Designing an antibody against a phage gp6-like head-tail connector protein

A tyrosine stands out from a helix of the phage gp6-like head-tail connector protein, and three side chains of the starting antibody Fv gather around it. The surrounding site is almost entirely helical, with nonpolar residues interspersed with charged ones.

Target sequence: MIKVLIATSEELCKDVLRVDELVDTPLIRSAMLYAVAYLFEHREEANHHDLKETLYHLLGGLRKEVF

Starting design: VH: QVQLVQSGAEVKKPGSSVKVSCKASGGDFDFLEIGWVRQAPGQGLEWVGSVYALYGFTNYARKFQGRVTITADKSSNIAYMELTSLRFEDTAVYYCARHKLFFSSSGSYHFSFAMDVWGQGTTVTVSS VL: QSALTQPPSASGSPGQSVTISCTGTYNDIGYGGFFSWYQQHAGKVPKLMIFEDSKRPSGVPDRFSGSKSGNTASLTVSGLQAEDEADYYCSSHNIATLLSVFGGGTKLTVL

Predicted structure:
């Protein structure tokens, strides 16, 4: 259970940041804490829109631009 | 219903170390972030640092960097705070507290943290 | 580096309202910018009164309210009662650094 939540949270953060690997920073740690907690509380929901939007708001300044 | 119970009072000499324990019960320890806060006699609250049990990662206030080590033992549900090279000004009550993550209302897209559950405190006295 | 700044004391008579301020800088508050408030009676452990600037945990009376404007948070205690006499601390948790700080505390006296 928890390992799946961690893996899902990592993939969501990578997707939001547009990166292959997460860098271990306090902000990324904060995002992971939130994502894991959110998925644990809402794991039965079919749509995690609030989760993804919150991650976008948190990490948006770090998001890798692709041109 | 998370409860935090701390180890007993300590009397230490300057230059020595102290290790205070904080046993958690009534919740899932893996999801706990345990913060440490101290209060010198007649003084205010001072944040020392924290540990998130799931990952074991820690955060320390700059003032304590290099002297404090905070750990979590998931097998026993105990968090520890060790403070080294003790000085007279380290005399204080040391609290552990749960650093709880609070979700926002749907559509607000934020979260916050606050310390909602506190241990009873551990008095550490540094005297010669 | 800088702690959150609170007045060292505040006072009011029963039934009045008292507001305690808490001012930080962006560096103290950080990304996310949320304050919490703690009540501590003499000899007791701190108790969370307000989180996320203005939200009350279950069991905290609605006469305790919080607000924020810029880098200044305010705790207002309305309908002041004798049991409100305590020390009050603001705190912020910087979600970009995962560091927390406390204000110096305010001793509230009920006259």
């Amino acid at each position: 259970m928890i390992k799946v939540l961690i893996a899902t949270s990592e993939e969501l953060c990578k997707d939001v940041l547009r990166v292959d690997e997460l860098v271990d920073t306090p902000l990324i740690r904060s995002a992971m804490l939130y994502a894991v907690a959110y998925l644990f509380e809402h794991r039965e929901e079919a749509n995690h829109h609030d989760l993804k939007e919150t991650l976008y708001h948190l990490l948006g300044g770090l998001r890798k631009e692709v041109f | 219903q998370v409860q935090l119970v701390q180890s007993g009072a300590e009397v230490k000499k300057p230059g020595s170390s102290v290790k205070v324990s904080c046993k958690a019960s009534g919740g899932d320890f893996d999801f706990l972030e345990i913060g440490w806060v101290r209060q010198a006699p007649g003084q205010g609250l001072e944040w020392v640092g924290s540990v998130y049990a799931l990952y074991g990662f820690t955060n320390y206030a700059r003032k304590f960097q290099g002297r404090v080590t905070i750990t979590a033992d998931k097998s026993s549900n105990i968090a520890y705070m060790e403070l080294t090279s003790l000085r007279f000004e380290d005399t204080a009550v040391y609290y552990c507290a749960r650093h709880k993550l609070f979700f926002s209302s749907s559509g607000s897209y934020h979260f916050s943290f606050a310390m909602d559950v506190w241990g009873q405190g551990t008095t550490v006295t540094v005297s010669s | 580096q800088s702690a959150l700044t609170q007045p060292p004391s505040a006072s009011g008579s029963p039934g009045q309202s008292v507001t305690i301020s808490c001012t930080g800088t962006y560096n103290d508050i950080g990304y996310g910018g949320f304050f919490s408030w703690y009540q501590q009676h003499a000899g007791k452990v701190p108790k969370l009164m307000i989180f996320e600037d203005s939200k009350r945990p279950s069991g905290v009376p609605d006469r305790f309210s919080g607000s924020k404007s810029g880098n200044t948070a305010s705790l207002t205690v309305s309908g002041l009662q004798a049991e409100d006499e305590a020390d009050y601390y603001c705190s912020s948790h910087n979600i970009a650094t995962l560091l927390s700080v406390f204000g110096g505390g305010t001793k509230l006296t009920v006259l």

Nothing here is measured at the bench: structures and outcomes alike are computed. Residues are numbered sequentially along each chain, not by an antibody scheme.

That tyrosine is target Y34, met by heavy-chain L101, F103 and F111 of CDR-H3. CDR-H1 and CDR-H2 cover target I2, I6, L33 and V36, while the light chain reaches L27, S30 and L58. Each candidate is made from and compared with the working design, the best so far.

What happens with heavy-chain F103→R? This CDR-H3 phenylalanine lies against target Y34, A37, Y38, E41 and H42.

Prediction: The candidate is expected to be a far weaker binder, and no reliable pose emerges. Arginine could in principle pair with target E41, but a flexible, charged chain is probably a poor replacement for a flat ring among aromatic neighbours.

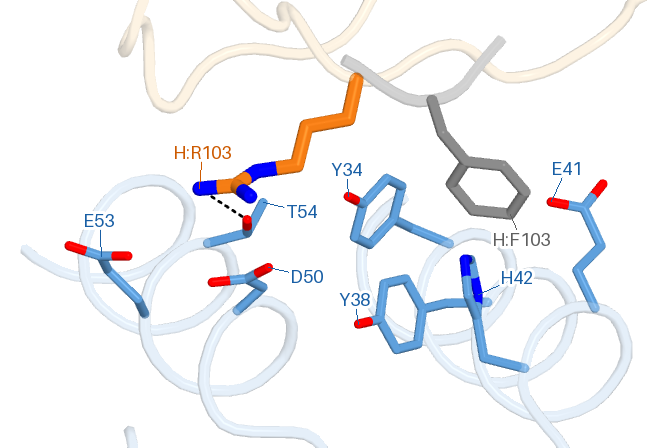
Heavy-chain F103→R, with the old side chain in gray, the new one in orange and target residues, including Y34, Y38, E41 and H42, in blue. Each close-up shows one of several predicted models, with close polar atoms joined by dashes; only those that persist from model to model count as bonds in the text.

How does heavy-chain F57→Y/Y109→A fare? F57 in CDR-H2 touches target R29 and L33, while Y109 in CDR-H3 hydrogen-bonds to target H49 and rests on D50, E53 and H57.

Prediction: Predicted affinity is lower, and the antibody's placement is uncertain. Losing the ring at 109 is a plausible cause, but its effect cannot be separated from that of the added hydroxyl at 57.

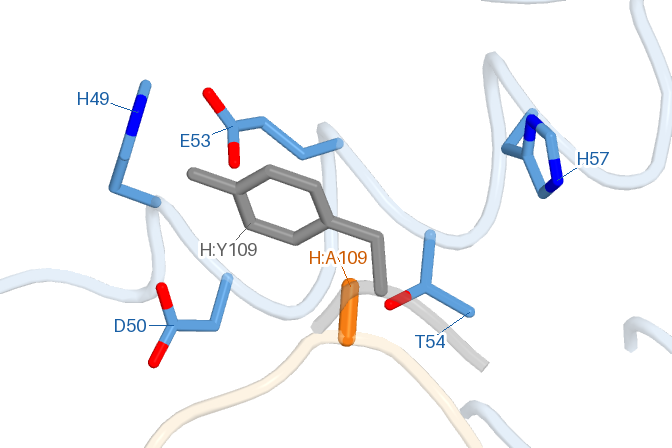
Heavy-chain Y109→A beside target H49, D50, E53 and H57.

What about heavy-chain F31→W/light-chain L98→I? The CDR-H1 phenylalanine contacts target I2 and V36, and the CDR-L3 leucine contacts target P26, R29, S30 and L33.

Prediction: The pair is predicted to weaken binding and yields no trustworthy structure. Both positions stay hydrophobic, which suggests a problem of shape, whether from the larger ring, the shifted branch point or both.

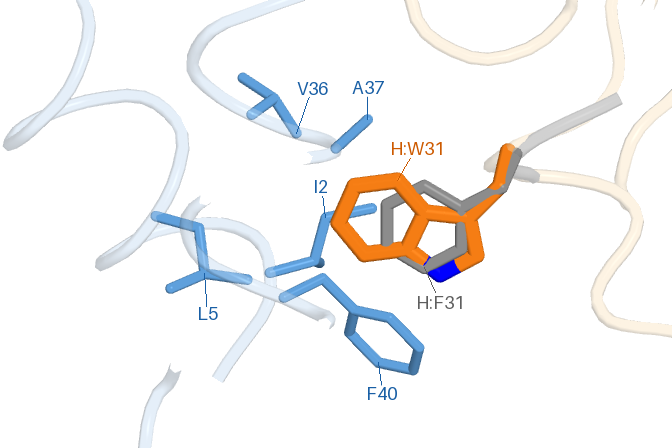
Heavy-chain F31→W among target I2, L5, V36 and F40.

What does light-chain L98→R do on its own, where leucine lies along target P26, R29, S30 and L33?

Prediction: A much weaker binder is expected, with no dependable pose. The substitution would put a positive charge beside target R29 and nonpolar L33, so repulsion and the cost of burying a charge may both contribute.

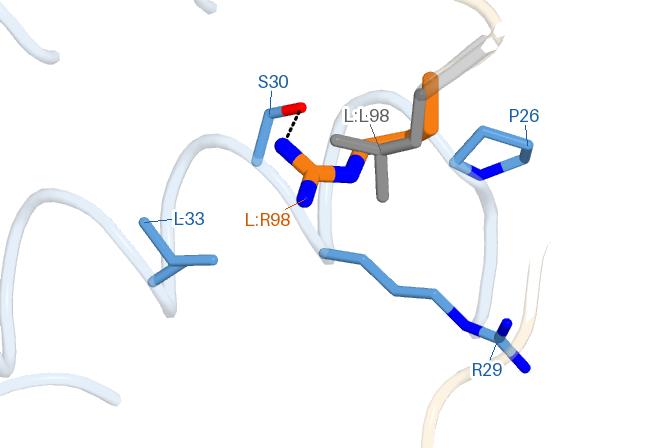
Light-chain L98→R with target P26, R29, S30 and L33.

What follows from heavy-chain S106→G, at a CDR-H3 serine that hydrogen-bonds to target D50?

Prediction: Predicted affinity is about the same, and the starting sequence remains the working design. Glycine makes no lasting target contact. The hydrogen bond seems to be worth little, perhaps because water can satisfy the aspartate just as well.

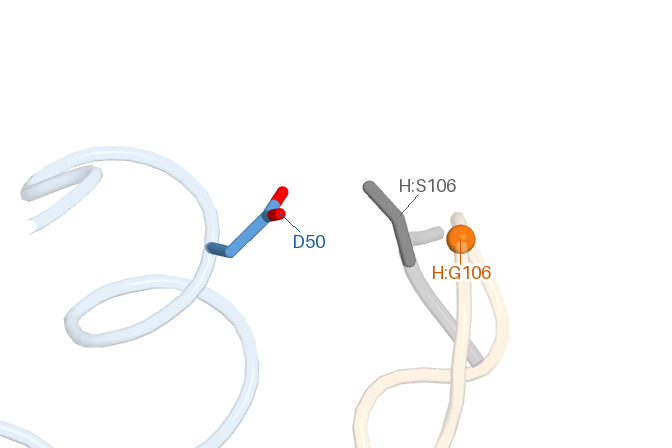
Heavy-chain S106→G near target D50.

What is the effect of light-chain G30→R, at a CDR-L1 glycine with no consistent target contact?

Prediction: This substitution is predicted to strengthen binding and enters the working design. The arginine only grazes target L58 and G61. Next door, light-chain Y31 gains contact with target L27, while heavy-chain F57 loses target L33. The benefit may be indirect, since replacing a flexible glycine can help settle a loop.

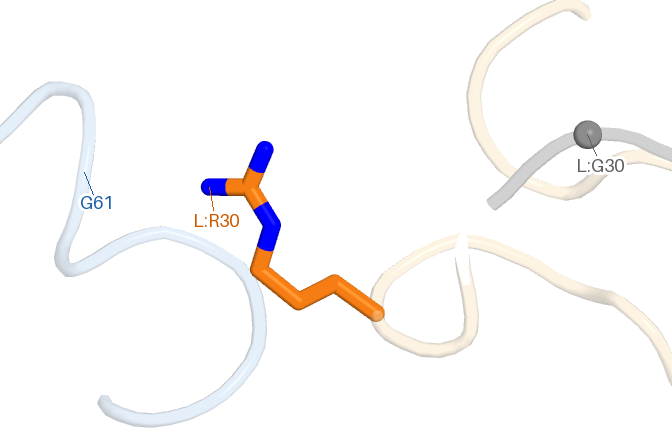
Light-chain G30→R near target G61, with the earlier binder superimposed on the new pose.

How does heavy-chain F103→Y/S106→K compare? The phenylalanine sits among target Y34, A37, Y38, E41 and H42, and the serine bonds to target D50.

Prediction: Predicted affinity is far lower, and the complex cannot be modelled with confidence. Since position 106 tolerates glycine, suspicion falls on the extra hydroxyl at 103. Lysine brings its own bulk and charge, however, so neither substitution can be blamed alone.

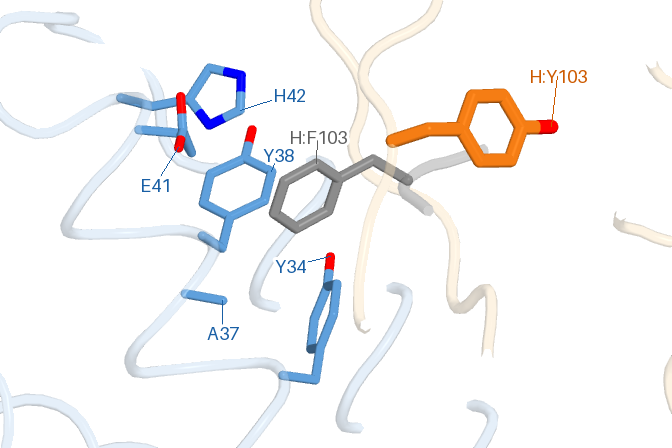
Heavy-chain F103→Y, superimposed on the earlier design's pose, with target Y34, A37, Y38, E41 and H42.

What comes of light-chain I95→S? This CDR-L3 isoleucine leans on target L58, and its backbone hydrogen-bonds to target S30.

Prediction: The candidate is expected to be a weaker binder and is set aside. Serine keeps the backbone bond but loses target L58, and heavy-chain L54 parts from target I2. A small polar side chain probably cannot cover the target leucine as isoleucine does.

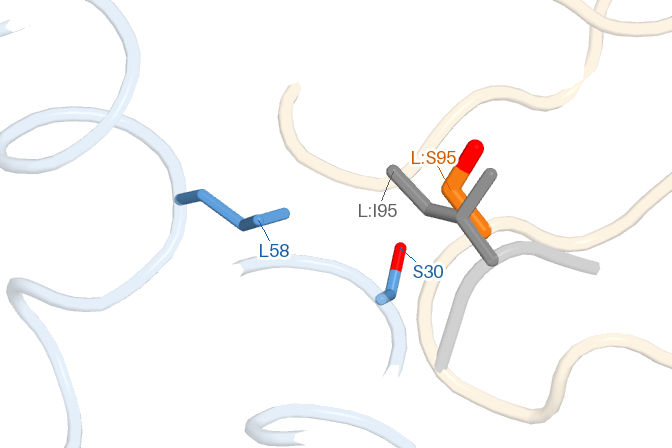
Light-chain I95→S with target S30 and L58.

Where does heavy-chain F57→W/F113→Y lead? F57 now rests only on target R29, and F113 in CDR-H3 brushes target S30 and L33.

Prediction: Predicted affinity is higher, and both substitutions are kept. W57 spans target R29, M32 and L33, while Y113 just reaches L33, which light-chain L98 no longer touches. The broad tryptophan ring plausibly covers more nonpolar surface, although the gain can only be assigned to the pair.

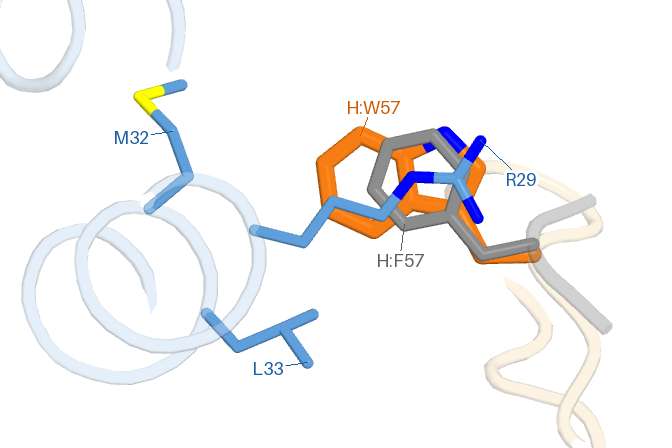
Heavy-chain F57→W against target R29, M32 and L33.

And heavy-chain Y113→R, replacing the tyrosine that lightly touches target L33?

Prediction: It is predicted to weaken binding, so tyrosine stays. Arginine makes the same faint contact, but the surroundings shift. Heavy-chain S104 gains a backbone hydrogen bond to target Y34, heavy-chain F111 trades target T54 for S30, and heavy-chain Y55 loses target L33. A charge may be unwelcome so near this hydrophobic patch.

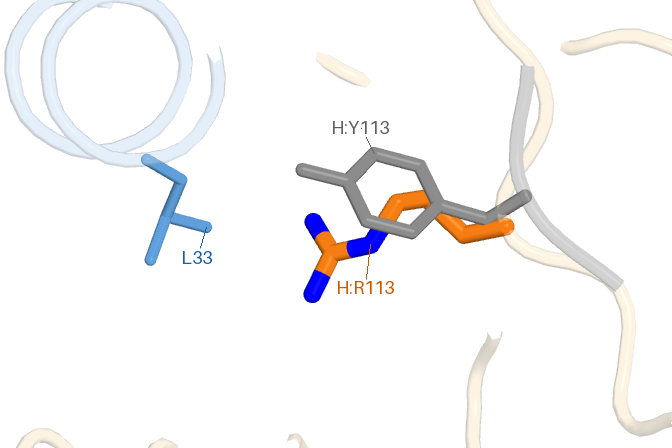
Heavy-chain Y113→R near target L33.

What does heavy-chain Y55→F change? In the working design, this CDR-H2 tyrosine lies against target L33.

Prediction: A stronger binder is expected, and this candidate becomes the working design. F55 contacts target I6, L33 and V36, and light-chain L98 regains target L33. Without a hydroxyl that needs water or a bonding partner, the ring can probably nestle more closely among these aliphatic side chains.

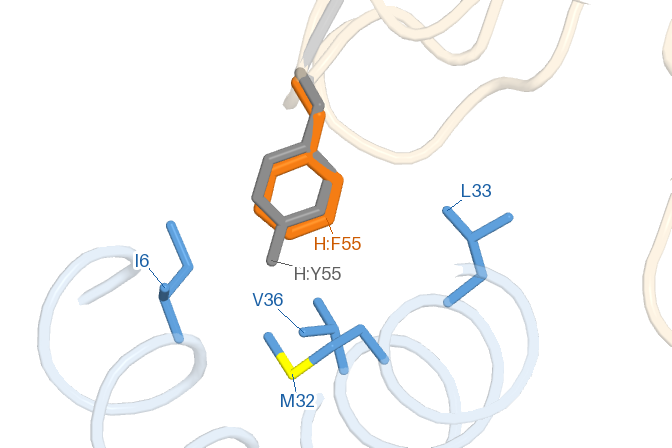
Heavy-chain Y55→F among target I6, M32, L33 and V36.

How about heavy-chain E33→Y, at a CDR-H1 glutamate that has no stable contact with the target?

Prediction: Predicted affinity is higher, and the substitution is carried forward. The tyrosine only skims target L33. Elsewhere, heavy-chain S104 gains hydrogen bonds to target Y34 and T54, while light-chain L98 loses target P26. Removing a charge near a nonpolar surface may help, as may a better-seated CDR-H3.

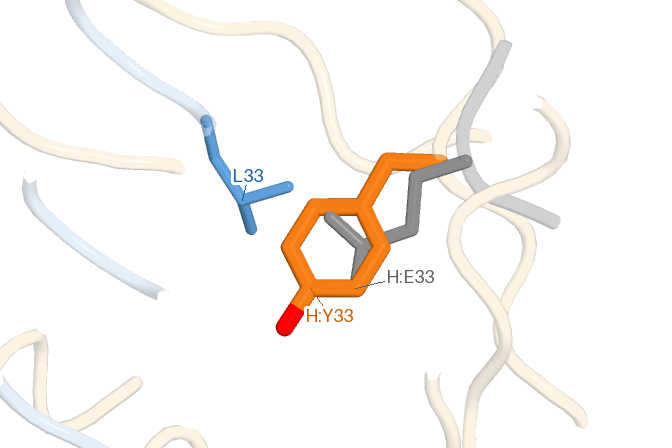
Heavy-chain E33→Y beside target L33.

What happens with heavy-chain L101→P, where the CDR-H3 leucine presses against target Y34?

Prediction: It is predicted to weaken binding greatly. Proline leaves target Y34 and scarcely reaches A37. Heavy-chain S104 loses a hydrogen bond to target Y34, and heavy-chain L54 and F55 lose target I2 and L33, respectively. Such scattered losses suggest that proline's constrained backbone distorts the loop and shifts the antibody.

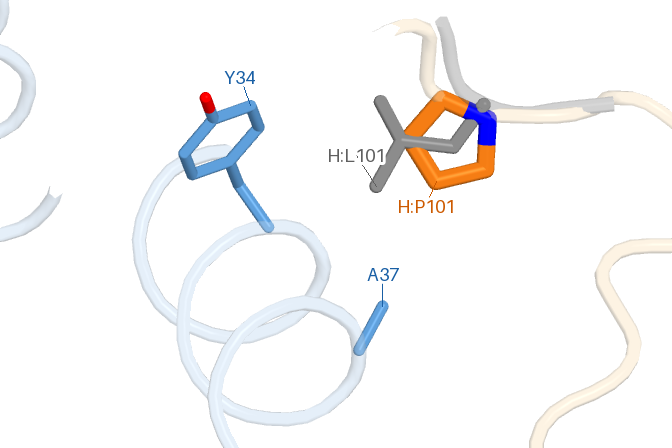
Heavy-chain L101→P with target Y34 and A37.

How does light-chain I95→L fare, given that isoleucine touches target L58 and bonds through its backbone to target S30?

Prediction: Predicted affinity is essentially unchanged, and the working design keeps isoleucine. Leucine preserves both interactions, while heavy-chain H110 picks up target H57 and light-chain L98 regains target P26. Taken with the serine candidate, this suggests that nonpolar bulk matters here more than the exact branching.

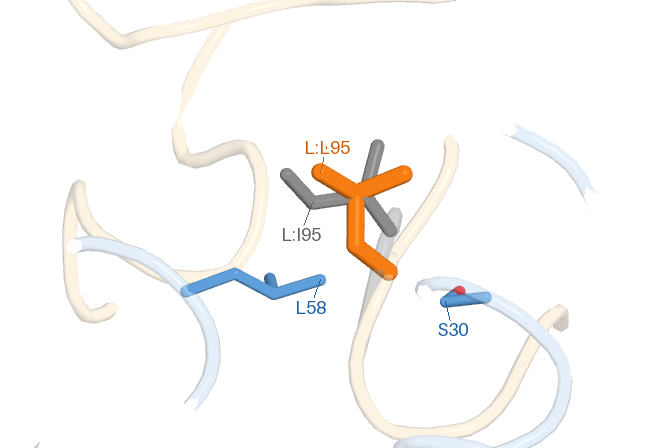
Light-chain I95→L with target S30 and L58.

What does heavy-chain F103→L do, where the ring meets target Y34, A37, Y38, E41 and H42?

Prediction: The candidate is expected to be a much weaker binder. Leucine retains only target Y34. In addition, heavy-chain F55 loses target L33, and heavy-chain S104 loses its bond to target T54. Hydrophobicity alone appears insufficient without phenylalanine's reach and flat face.

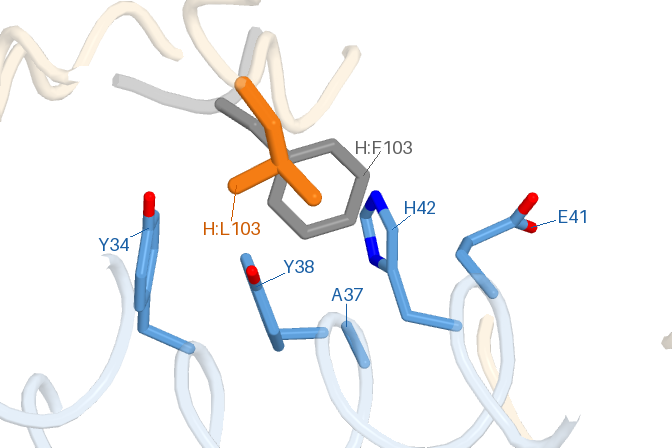
Heavy-chain F103→L among target Y34, A37, Y38, E41 and H42.

What about heavy-chain F31→L? This CDR-H1 ring now contacts target I2, L5, V36 and F40.

Prediction: Predicted affinity holds roughly level, and phenylalanine stays. Leucine keeps target I2 and F40, while heavy-chain D28 loses target F40 and heavy-chain F55 loses target L33 and V36. The contacts do not explain why these losses cost so little.

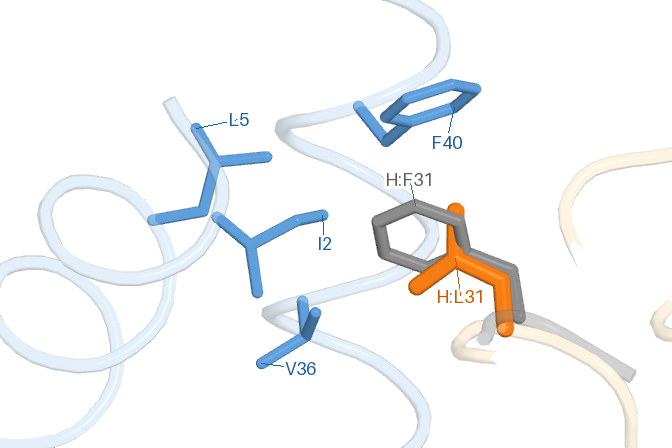
Heavy-chain F31→L with target I2, L5, V36 and F40.

The best design overall combines heavy-chain E33→Y/Y55→F/F57→W/F113→Y with light-chain G30→R. It is expected to be a far stronger binder than the starting antibody, and its interface is modelled with confidence.

Final design: VH: QVQLVQSGAEVKKPGSSVKVSCKASGGDFDFLYIGWVRQAPGQGLEWVGSVYALFGWTNYARKFQGRVTITADKSSNIAYMELTSLRFEDTAVYYCARHKLFFSSSGSYHFSYAMDVWGQGTTVTVSS VL: QSALTQPPSASGSPGQSVTISCTGTYNDIRYGGFFSWYQQHAGKVPKLMIFEDSKRPSGVPDRFSGSKSGNTASLTVSGLQAEDEADYYCSSHNIATLLSVFGGGTKLTVL

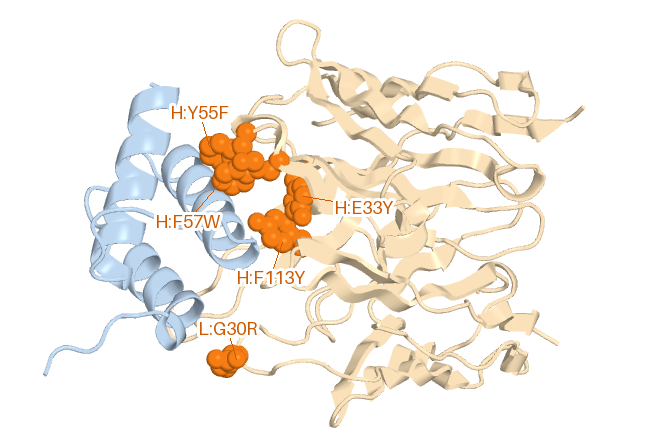
The whole final complex, with the target in pale blue, the binder in pale orange and the side chains that differ from the start as orange spheres.

What, then, does this target want from a binder? Around target Y34, the predictions favor phenylalanine at heavy-chain 103 and leucine at 101, with heavy-chain S104 supplying hydrogen bonds. Heavy-chain Y109 and F111 extend the aromatic cover to target T54, H57 and L58.

Over target I6, M32, L33 and V36, they favor hydrophobic rings: phenylalanine at heavy-chain 55, tryptophan at 57 paired with tyrosine at 113, and tyrosine in place of glutamate at 33. In the light chain, they favor isoleucine or leucine at 95, leucine at 98 and arginine at the peripheral position 30. Heavy-chain 31 tolerates leucine, and heavy-chain 106 tolerates glycine.

The predictions argue against replacing heavy-chain F103, putting proline at heavy-chain 101, shrinking light-chain 95 to serine, or bringing arginine close to target L33 at light-chain 98 or heavy-chain 113.